# Side-chain requirements of a minibinder against a Luteimonas GIY-YIG nuclease

The site on this GIY-YIG nuclease family protein from Luteimonas posed a mixed chemical problem. Aromatic and aliphatic side chains lay among charged residues and exposed loop backbone, so a binder had to cover nonpolar surface without leaving polar groups buried and unpaired.

Target sequence: MPARHLYVLPLFCEDLAKIGISVDPLARVRSFSARYYEGFDLARSVVVRFEDGGDARRLETALHRRLRQWNAPAPLTVATAAGGATEWYRGAMPQVLDAVAEEAGRGHAVWAPALDWWRERLRGEEPLLYEWAEACLREVAADEPLAPQAWTRIADVLDAWPALGLGVVHALPPAMARRYRAYRRAWCTGLEPGSGR

Starting 86-residue minibinder: SIADELFKILYKLVRKVLRGGSYSAFRSIIILIKAILEAAGIDDPEIKENLRKFRETGSLRYAIKIDYLLKKKYGFRRYDHVFDRY

Predicted structure:
Amino acid sequence: MPARHLYVLPLFCEDLAKIGISVDPLARVRSFSARYYEGFDLARSVVVRFEDGGDARRLETALHRRLRQWNAPAPLTVATAAGGATEWYRGAMPQVLDAVAEEAGRGHAVWAPALDWWRERLRGEEPLLYEWAEACLREVAADEPLAPQAWTRIADVLDAWPALGLGVVHALPPAMARRYRAYRRAWCTGLEPGSGR
Amino acid sequence: SIADELFKILYKLVRKVLRGGSYSAFRSIIILIKAILEAAGIDDPEIKENLRKFRETGSLRYAIKIDYLLKKKYGFRRYDHVFDRY
């Protein structure tokens, strides 16, 4: 059976956090936000790995019960279609960390903070980039009117790597590498303070 | 106020970009921030520094930080008062 992970995802610059379980937390967090690496504070995140899904569910249930008084409405920044609207907690990170430390004493692997865990999971997807990027280039070439929308999705995917301190250009087809470099240069230089004022 | 309405637009735009946005929306975010600061008469070194870093790096985190600073230091609300609890 695949391992299950309990994850704790605080919002960047907020004291509001999501708690959930998943066999694939990276896929899960993408369902919340295409730019999860900016919206969530992964440097304050927590991941706990369980070999038994029953243990993951037990901890999640215990955390929900223990943290009830900090339970808060889901933020409007998360799509309701992603689910988990009731597993948000405000101002509870100290209590979360205490509970996770208790569970770590039971022998489960804990990343607190989990930034390196997210980085390594993303790095593990690098072998998939070349073929994905070629498919993206074919889609853009076939439908010029939709190219800006397709490019937005491509940029959201690729920006995850530098956001987590990883290189990405080396893993891309030459045409995508050139376009992504141009995007990064134009974005940074085109945002000069005097521009448009 | 005009600044309050522009702030609500800024918050919604940042949220849209976080879910799956366009790089062209980043320039709109910069324009909104500048308009809010002008309309509210705000001259804040911390906000200016985050705006500079947003322009230099393209990291939306600096725009999120400015949204937070406007709320915390200057009392802007993302919603009407009732919705601030959400």

All structures and outcomes were computed, and none was confirmed by experiment. Each mutant was compared with the baseline, the best design up to that point.

## Binder helices 2 and 4 and nearby loops

R27G/S59N was a far poorer predicted binder than the starting design. Binder Arg27 had only grazed target Leu191, and Gly27 made no steady contact, while binder Asn59 stayed marginal. Binder Arg19 also lost its backbone hydrogen bond to target Ala34. Glycine may have loosened helix 2, although the changes were not separated.

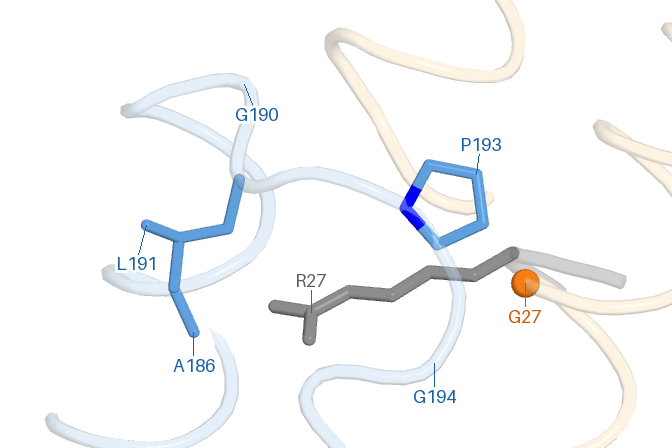
R27G near target Leu191 and Pro193, with the old side chain gray, the new one orange and target residues blue. These views use one predicted model apiece and draw its polar contacts as dashes; a bond that most other predictions lack is treated as absent in the text.

F26E/I64Y was predicted to bind much worse and could not be placed reliably on the target. Binder Phe26 had rested on target Trp187, and binder Ile64 on target Phe12. A carboxylate at the first contact or a bulkier ring at the second could have disrupted this nonpolar packing.

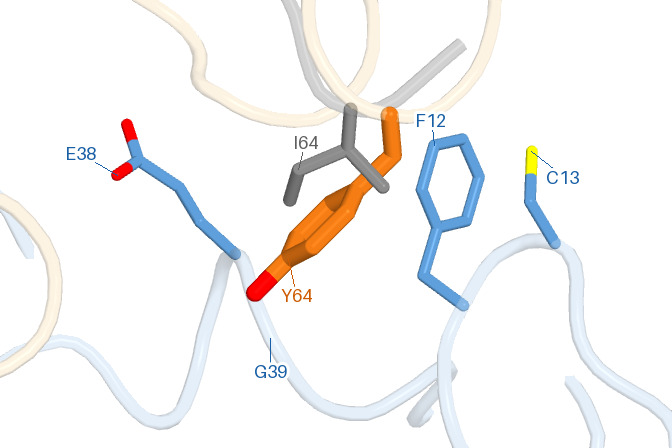
I64Y, laid onto the earlier design's pose, near target Phe12 and Cys13.

The calculation strongly disfavored S22W/L60K, again leaving the binding geometry uncertain. Binder Ser22 had only brushed target Thr152, whereas binder Leu60 had packed against target Glu38 and hydrogen-bonded to it through the backbone. Crowding by tryptophan and loss of the leucine packing were both plausible causes.

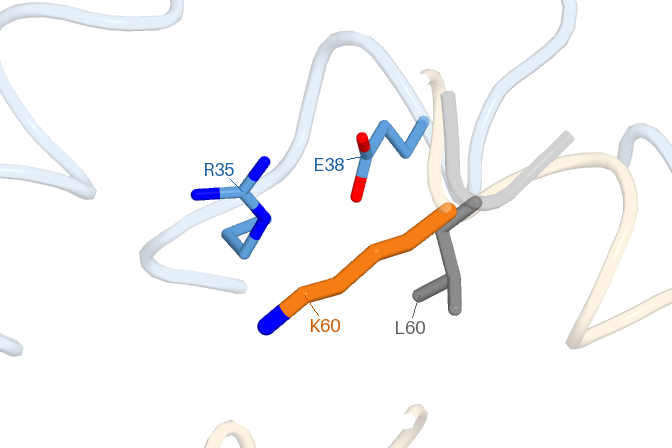
L60K beside target Arg35 and Glu38.

## The target loops around Leu76 and Leu191

R15A/H81Y was a better predicted binder and became the baseline. Binder Ala15 packed against target Leu76 and Thr77, as arginine had, and neither residue at binder position 81 made steady contact. The pose shifted, and the salt bridge from binder Arg78 to target Glu14 dropped out. A small side chain may have let helix 1 settle more comfortably against the loop.

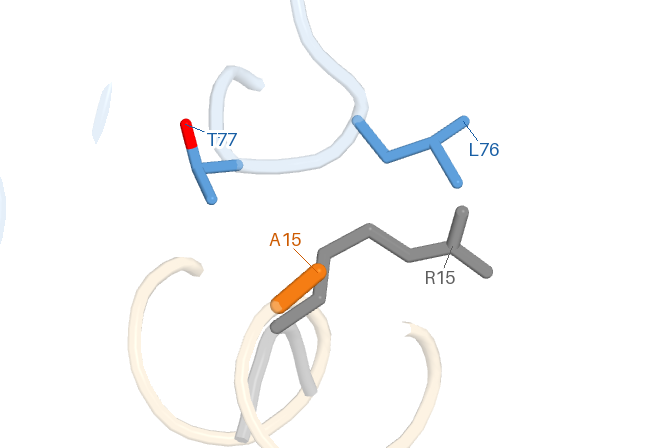
R15A against target Leu76 and Thr77.

E56V/G58L was predicted to bind far worse. Binder position 56 stayed peripheral, while Leu58 gained packing against target Trp187. Elsewhere, binder Val82 reached target Pro73, and binder Lys65 left target Cys13. These contacts did not explain so large a drop, but the binder's loop may have needed the backbone freedom of glycine.

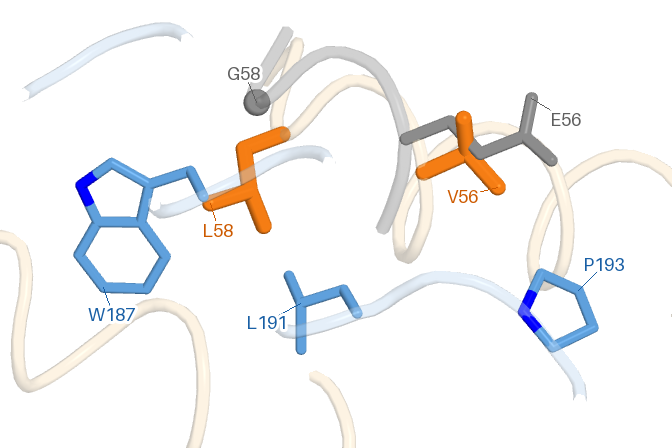
G58L and E56V near target Trp187, Leu191 and Pro193.

The calculation favored G20E/I30Y, which became the new baseline. Binder Glu20 remained at the margin, but Tyr30 packed against target Leu191, where isoleucine had made no lasting contact. Binder Phe26 and Arg27 gained packing on target Arg35 and Leu191, respectively, and binder Ser22 gained a backbone hydrogen bond to target Asp156. The longer aromatic side chain may have helped seat helix 2, though it was not tested alone.

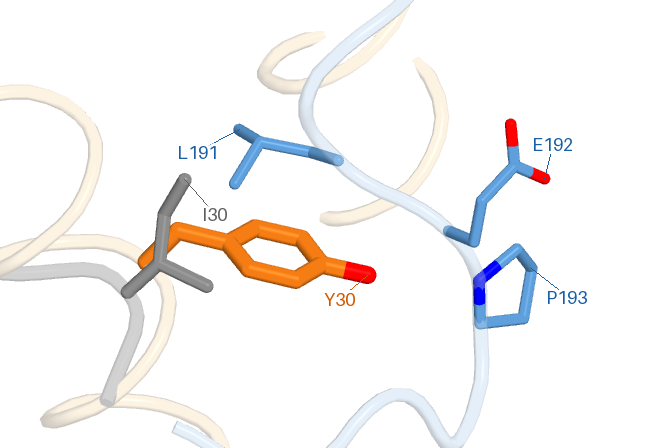
I30Y beside target Leu191, Glu192 and Pro193.

## Polar contacts across the site

L60I/R61W was a much poorer predicted binder. Binder Ile60 preserved the contacts of leucine. Binder Arg61 had packed against target Phe12 and Glu38 and hydrogen-bonded to the backbone of target Glu38 and Phe40, but tryptophan kept only the Phe12 contact. The recent gains at binder Ser22 and Phe26 also disappeared, and a new salt bridge from binder Asp80 to target Arg90 did not compensate. Loss of arginine's hydrogen-bond donors was the likeliest cause.

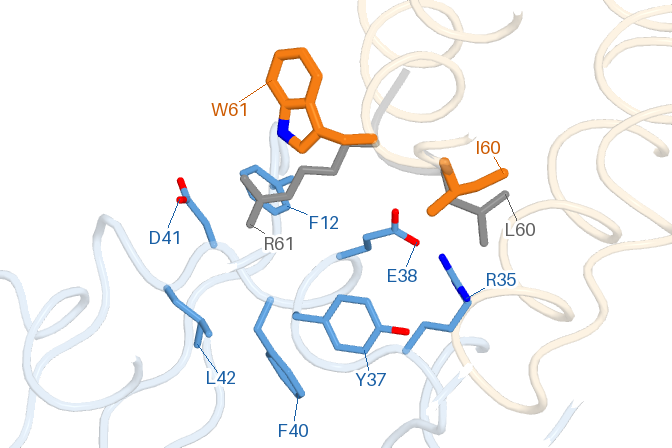
R61W and L60I near target Phe12, Glu38 and Phe40.

R27K/Y81H was predicted to bind about as well as the baseline, which was retained. Binder Lys27 kept the packing on target Leu191 but lost that on Arg197. Binder His81 gave up the contact that tyrosine had by then made with target Pro73. This tolerance suggested that the earlier gain owed more to Ala15 than to Tyr81.

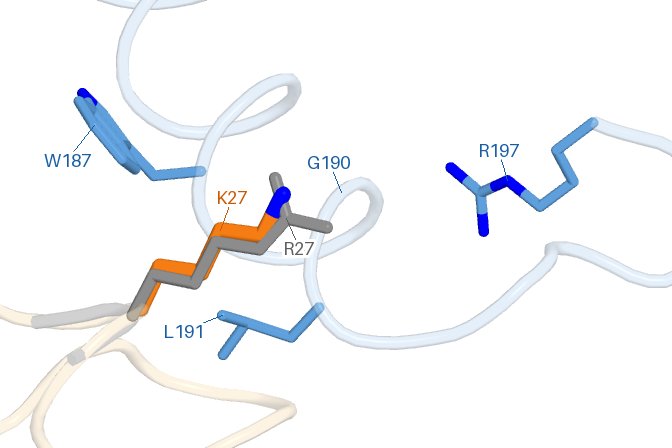
R27K near target Leu191 and Arg197.

R19E/F26M was disfavored by the calculation. Binder Glu19 kept the backbone pairing with target Ala34, but lost arginine's hydrogen bond to the target Leu76 backbone and its packing on Thr77. A carboxylate cannot donate such a bond. Binder Met26 still met target Trp187 but no longer Arg35. Either change could have outweighed a new salt bridge between binder Arg61 and target Asp41.

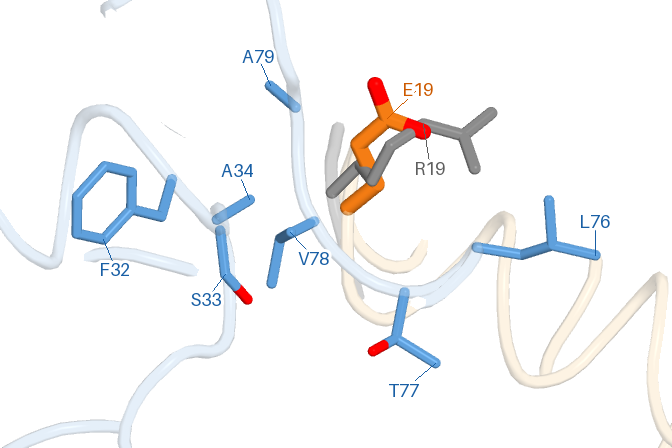
R19E near target Ala34, Leu76 and Thr77.

## Binder helices 1 and 3 and the interface rim

R55L/K71E left predicted binding essentially unchanged and was not adopted. Binder Leu55 retained packing on target Leu191 but not Pro193. Binder Glu71 lost lysine's salt bridge to target Glu14, and binder Thr57 lost a backbone hydrogen bond to target Arg184. These contacts appeared to contribute little.

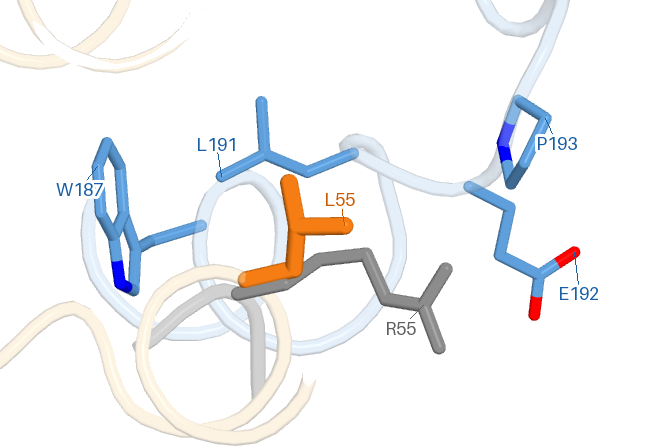
R55L near target Leu191 and Pro193.

R55K/E56M also ranked level with the baseline, which stayed in place. Binder Lys55 touched target Leu191 but not Pro193, and binder Met56 only skimmed target Cys188, as glutamate had. Tolerance of methionine here pointed toward Leu58 as the earlier problem, although valine, a poorer helix former, could not be excluded.

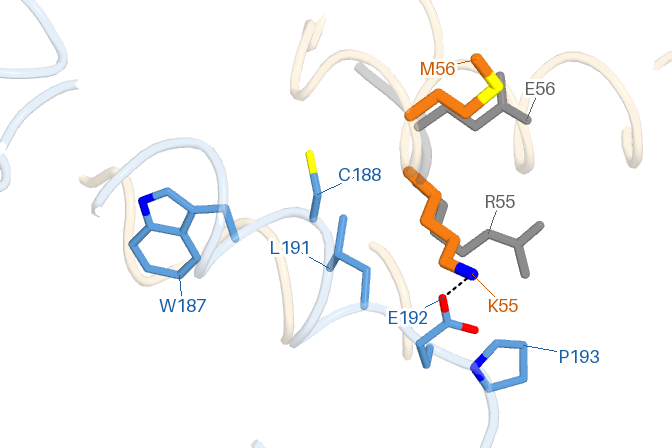
R55K and E56M near target Cys188, Leu191 and Pro193.

V17R/D80S was predicted to bind far worse, although neither position had much direct contact. Binder Phe26 lost its packing on target Arg35, and binder Tyr30 came away from target Leu191. Binder Arg17 lay at the edge of target Arg35, so charge repulsion or disturbed packing within the binder might have displaced helix 2.

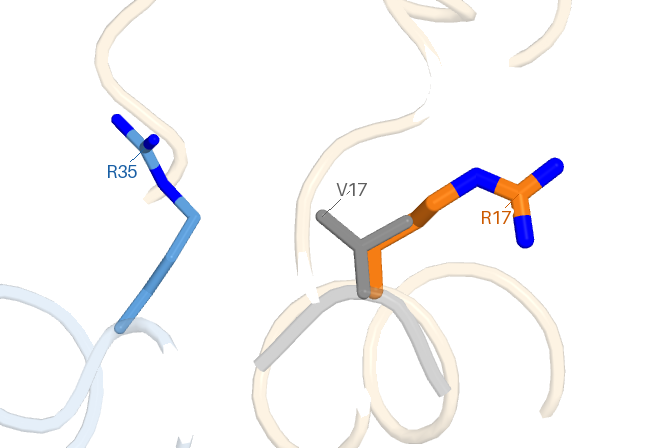
V17R beside target Arg35.

A15Q/R55L was a poorer predicted binder. Binder Gln15 gained a hydrogen bond to target Thr77 but lost contact with Leu76. Binder Leu55 traded packing on target Leu191 and Pro193 for a backbone hydrogen bond to Trp187, while binder Ser22 and Thr57 lost their backbone bonds to the target. Because R55L had been tolerated before, glutamine was the likelier cause, consistent with a preference for a small residue at position 15.

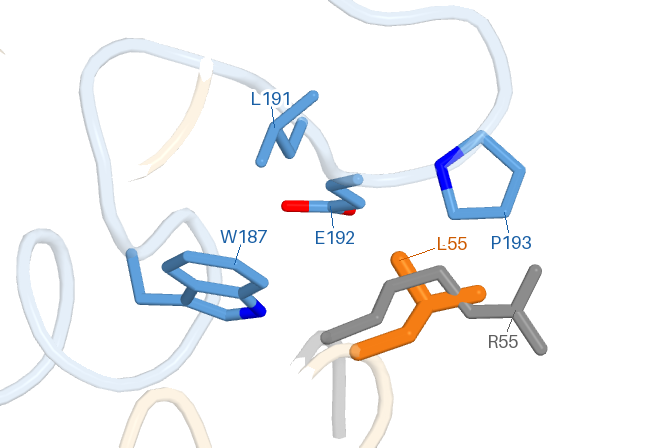
R55L near target Trp187, Leu191 and Pro193.

## The target helix carrying Asp156 and Asp159

S22D/Y23R was predicted to bind better and became the baseline. Binder Asp22 kept the backbone bond to target Asp156 and added a hydrogen bond to Thr152, as suits a carboxylate at the start of a helix. Binder Tyr23 had only packed against target Tyr183. Arg23 kept that contact, extended it to target Ala155, Asp159 and Arg184, and formed a salt bridge with Asp159. It also hydrogen-bonded through its backbone to target Thr152 and Asp156, and to the backbone of target Arg184.

Further along helix 2, binder Arg27 gained bonds to the backbone of target Trp187 and Thr189, and binder Tyr30 reached Trp187. This network apparently outweighed the proximity of binder Arg23 to the like charges of target Arg35 and Arg184, though neither change could be credited alone.

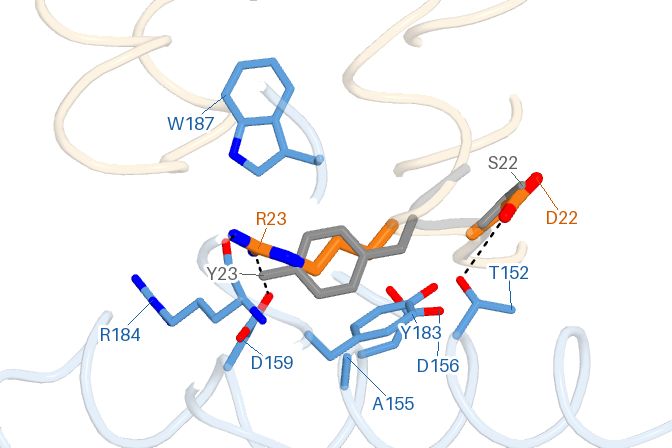
Y23R and S22D among target Thr152, Asp156, Asp159, Tyr183 and Arg184.

## The target's Phe12 and Leu191 loops

I64G/R78K was heavily disfavored by the calculation and yielded no dependable pose. Binder Ile64 had packed against target Phe12, and binder Arg78 had again been paired with target Glu14. Lysine conserved the charge, so glycine, which removed the packing and could weaken helix 4, was the stronger suspect.

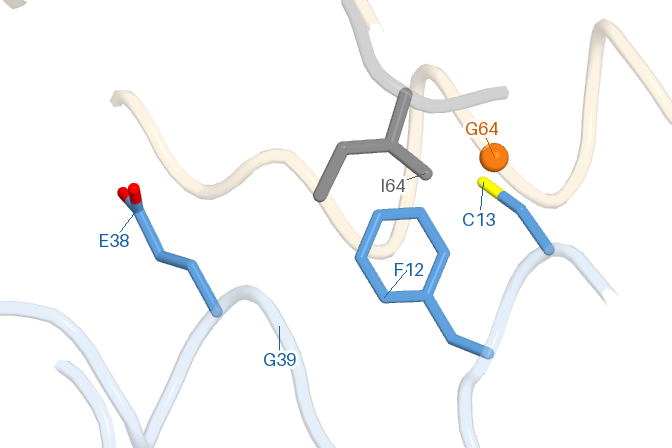
I64G near target Phe12 and Cys13.

R55K/V82E made no appreciable difference to predicted binding, and the baseline stood. Binder Lys55 kept the hydrogen bond to the target Leu191 backbone and packed on that residue in place of Cys188 and Pro193. Binder position 82 had no steady contact either way. Binder Tyr79 gained packing on target Leu76, while binder Lys71 lost its salt bridge to target Glu14.

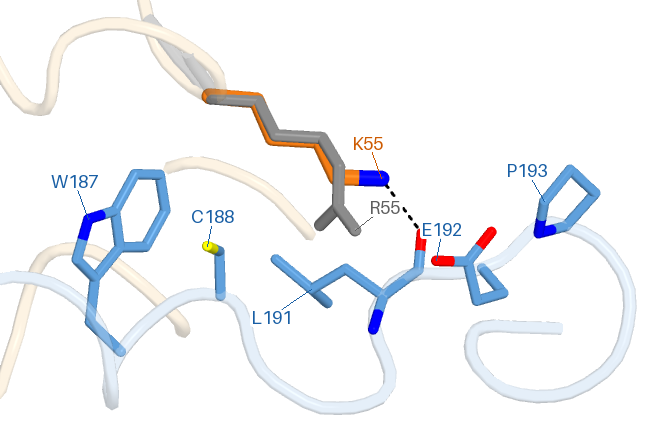
R55K near target Cys188, Leu191 and Pro193.

## What the predictions favored at this site

The best design carried R15A/G20E/S22D/Y23R/I30Y/H81Y. It was a far better predicted binder than the starting design, with a confidently modelled interface.

Final sequence: SIADELFKILYKLVAKVLREGDRSAFRSIYILIKAILEAAGIDDPEIKENLRKFRETGSLRYAIKIDYLLKKKYGFRRYDYVFDRY

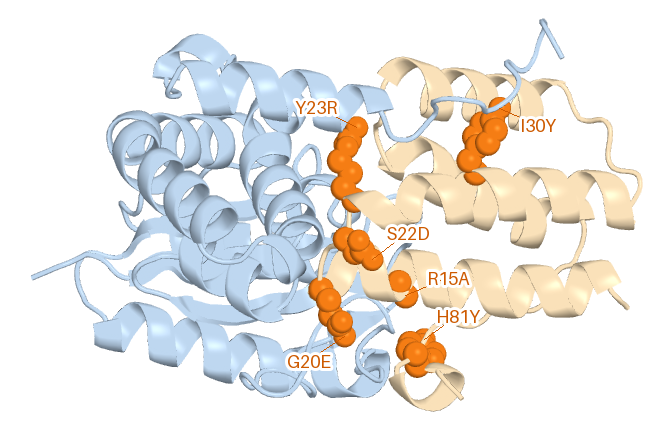
The whole final complex, with the target pale blue, the binder pale orange and side chains that differ from the start as orange spheres.

Because changes came in pairs, the preferences at single positions remained inferences. On binder helix 1, the predictions favored a small residue at position 15 against target Leu76 and Thr77, and Arg19 to bond with that loop's backbone. Binder Asp22 and Arg23 suited the polar patch formed by target Thr152, Asp156 and Asp159. Aromatic residues at binder positions 26 and 30, with a long basic side chain at 27, covered target Trp187 and Leu191. On binder helix 4, aliphatic Leu60 and Ile64 suited target Glu38 and Phe12, and Arg61 supplied hydrogen bonds to the target backbone.

Binder positions 55, 71, 81 and 82 tolerated the substitutions tried. The calculation argued against glycine at binder positions 27 and 64, added bulk at 15, 22, 58 and 64, arginine at 17, and acidic residues at 19 and 26. It also disfavored giving up arginine's hydrogen bonds to the target backbone for hydrophobic packing alone.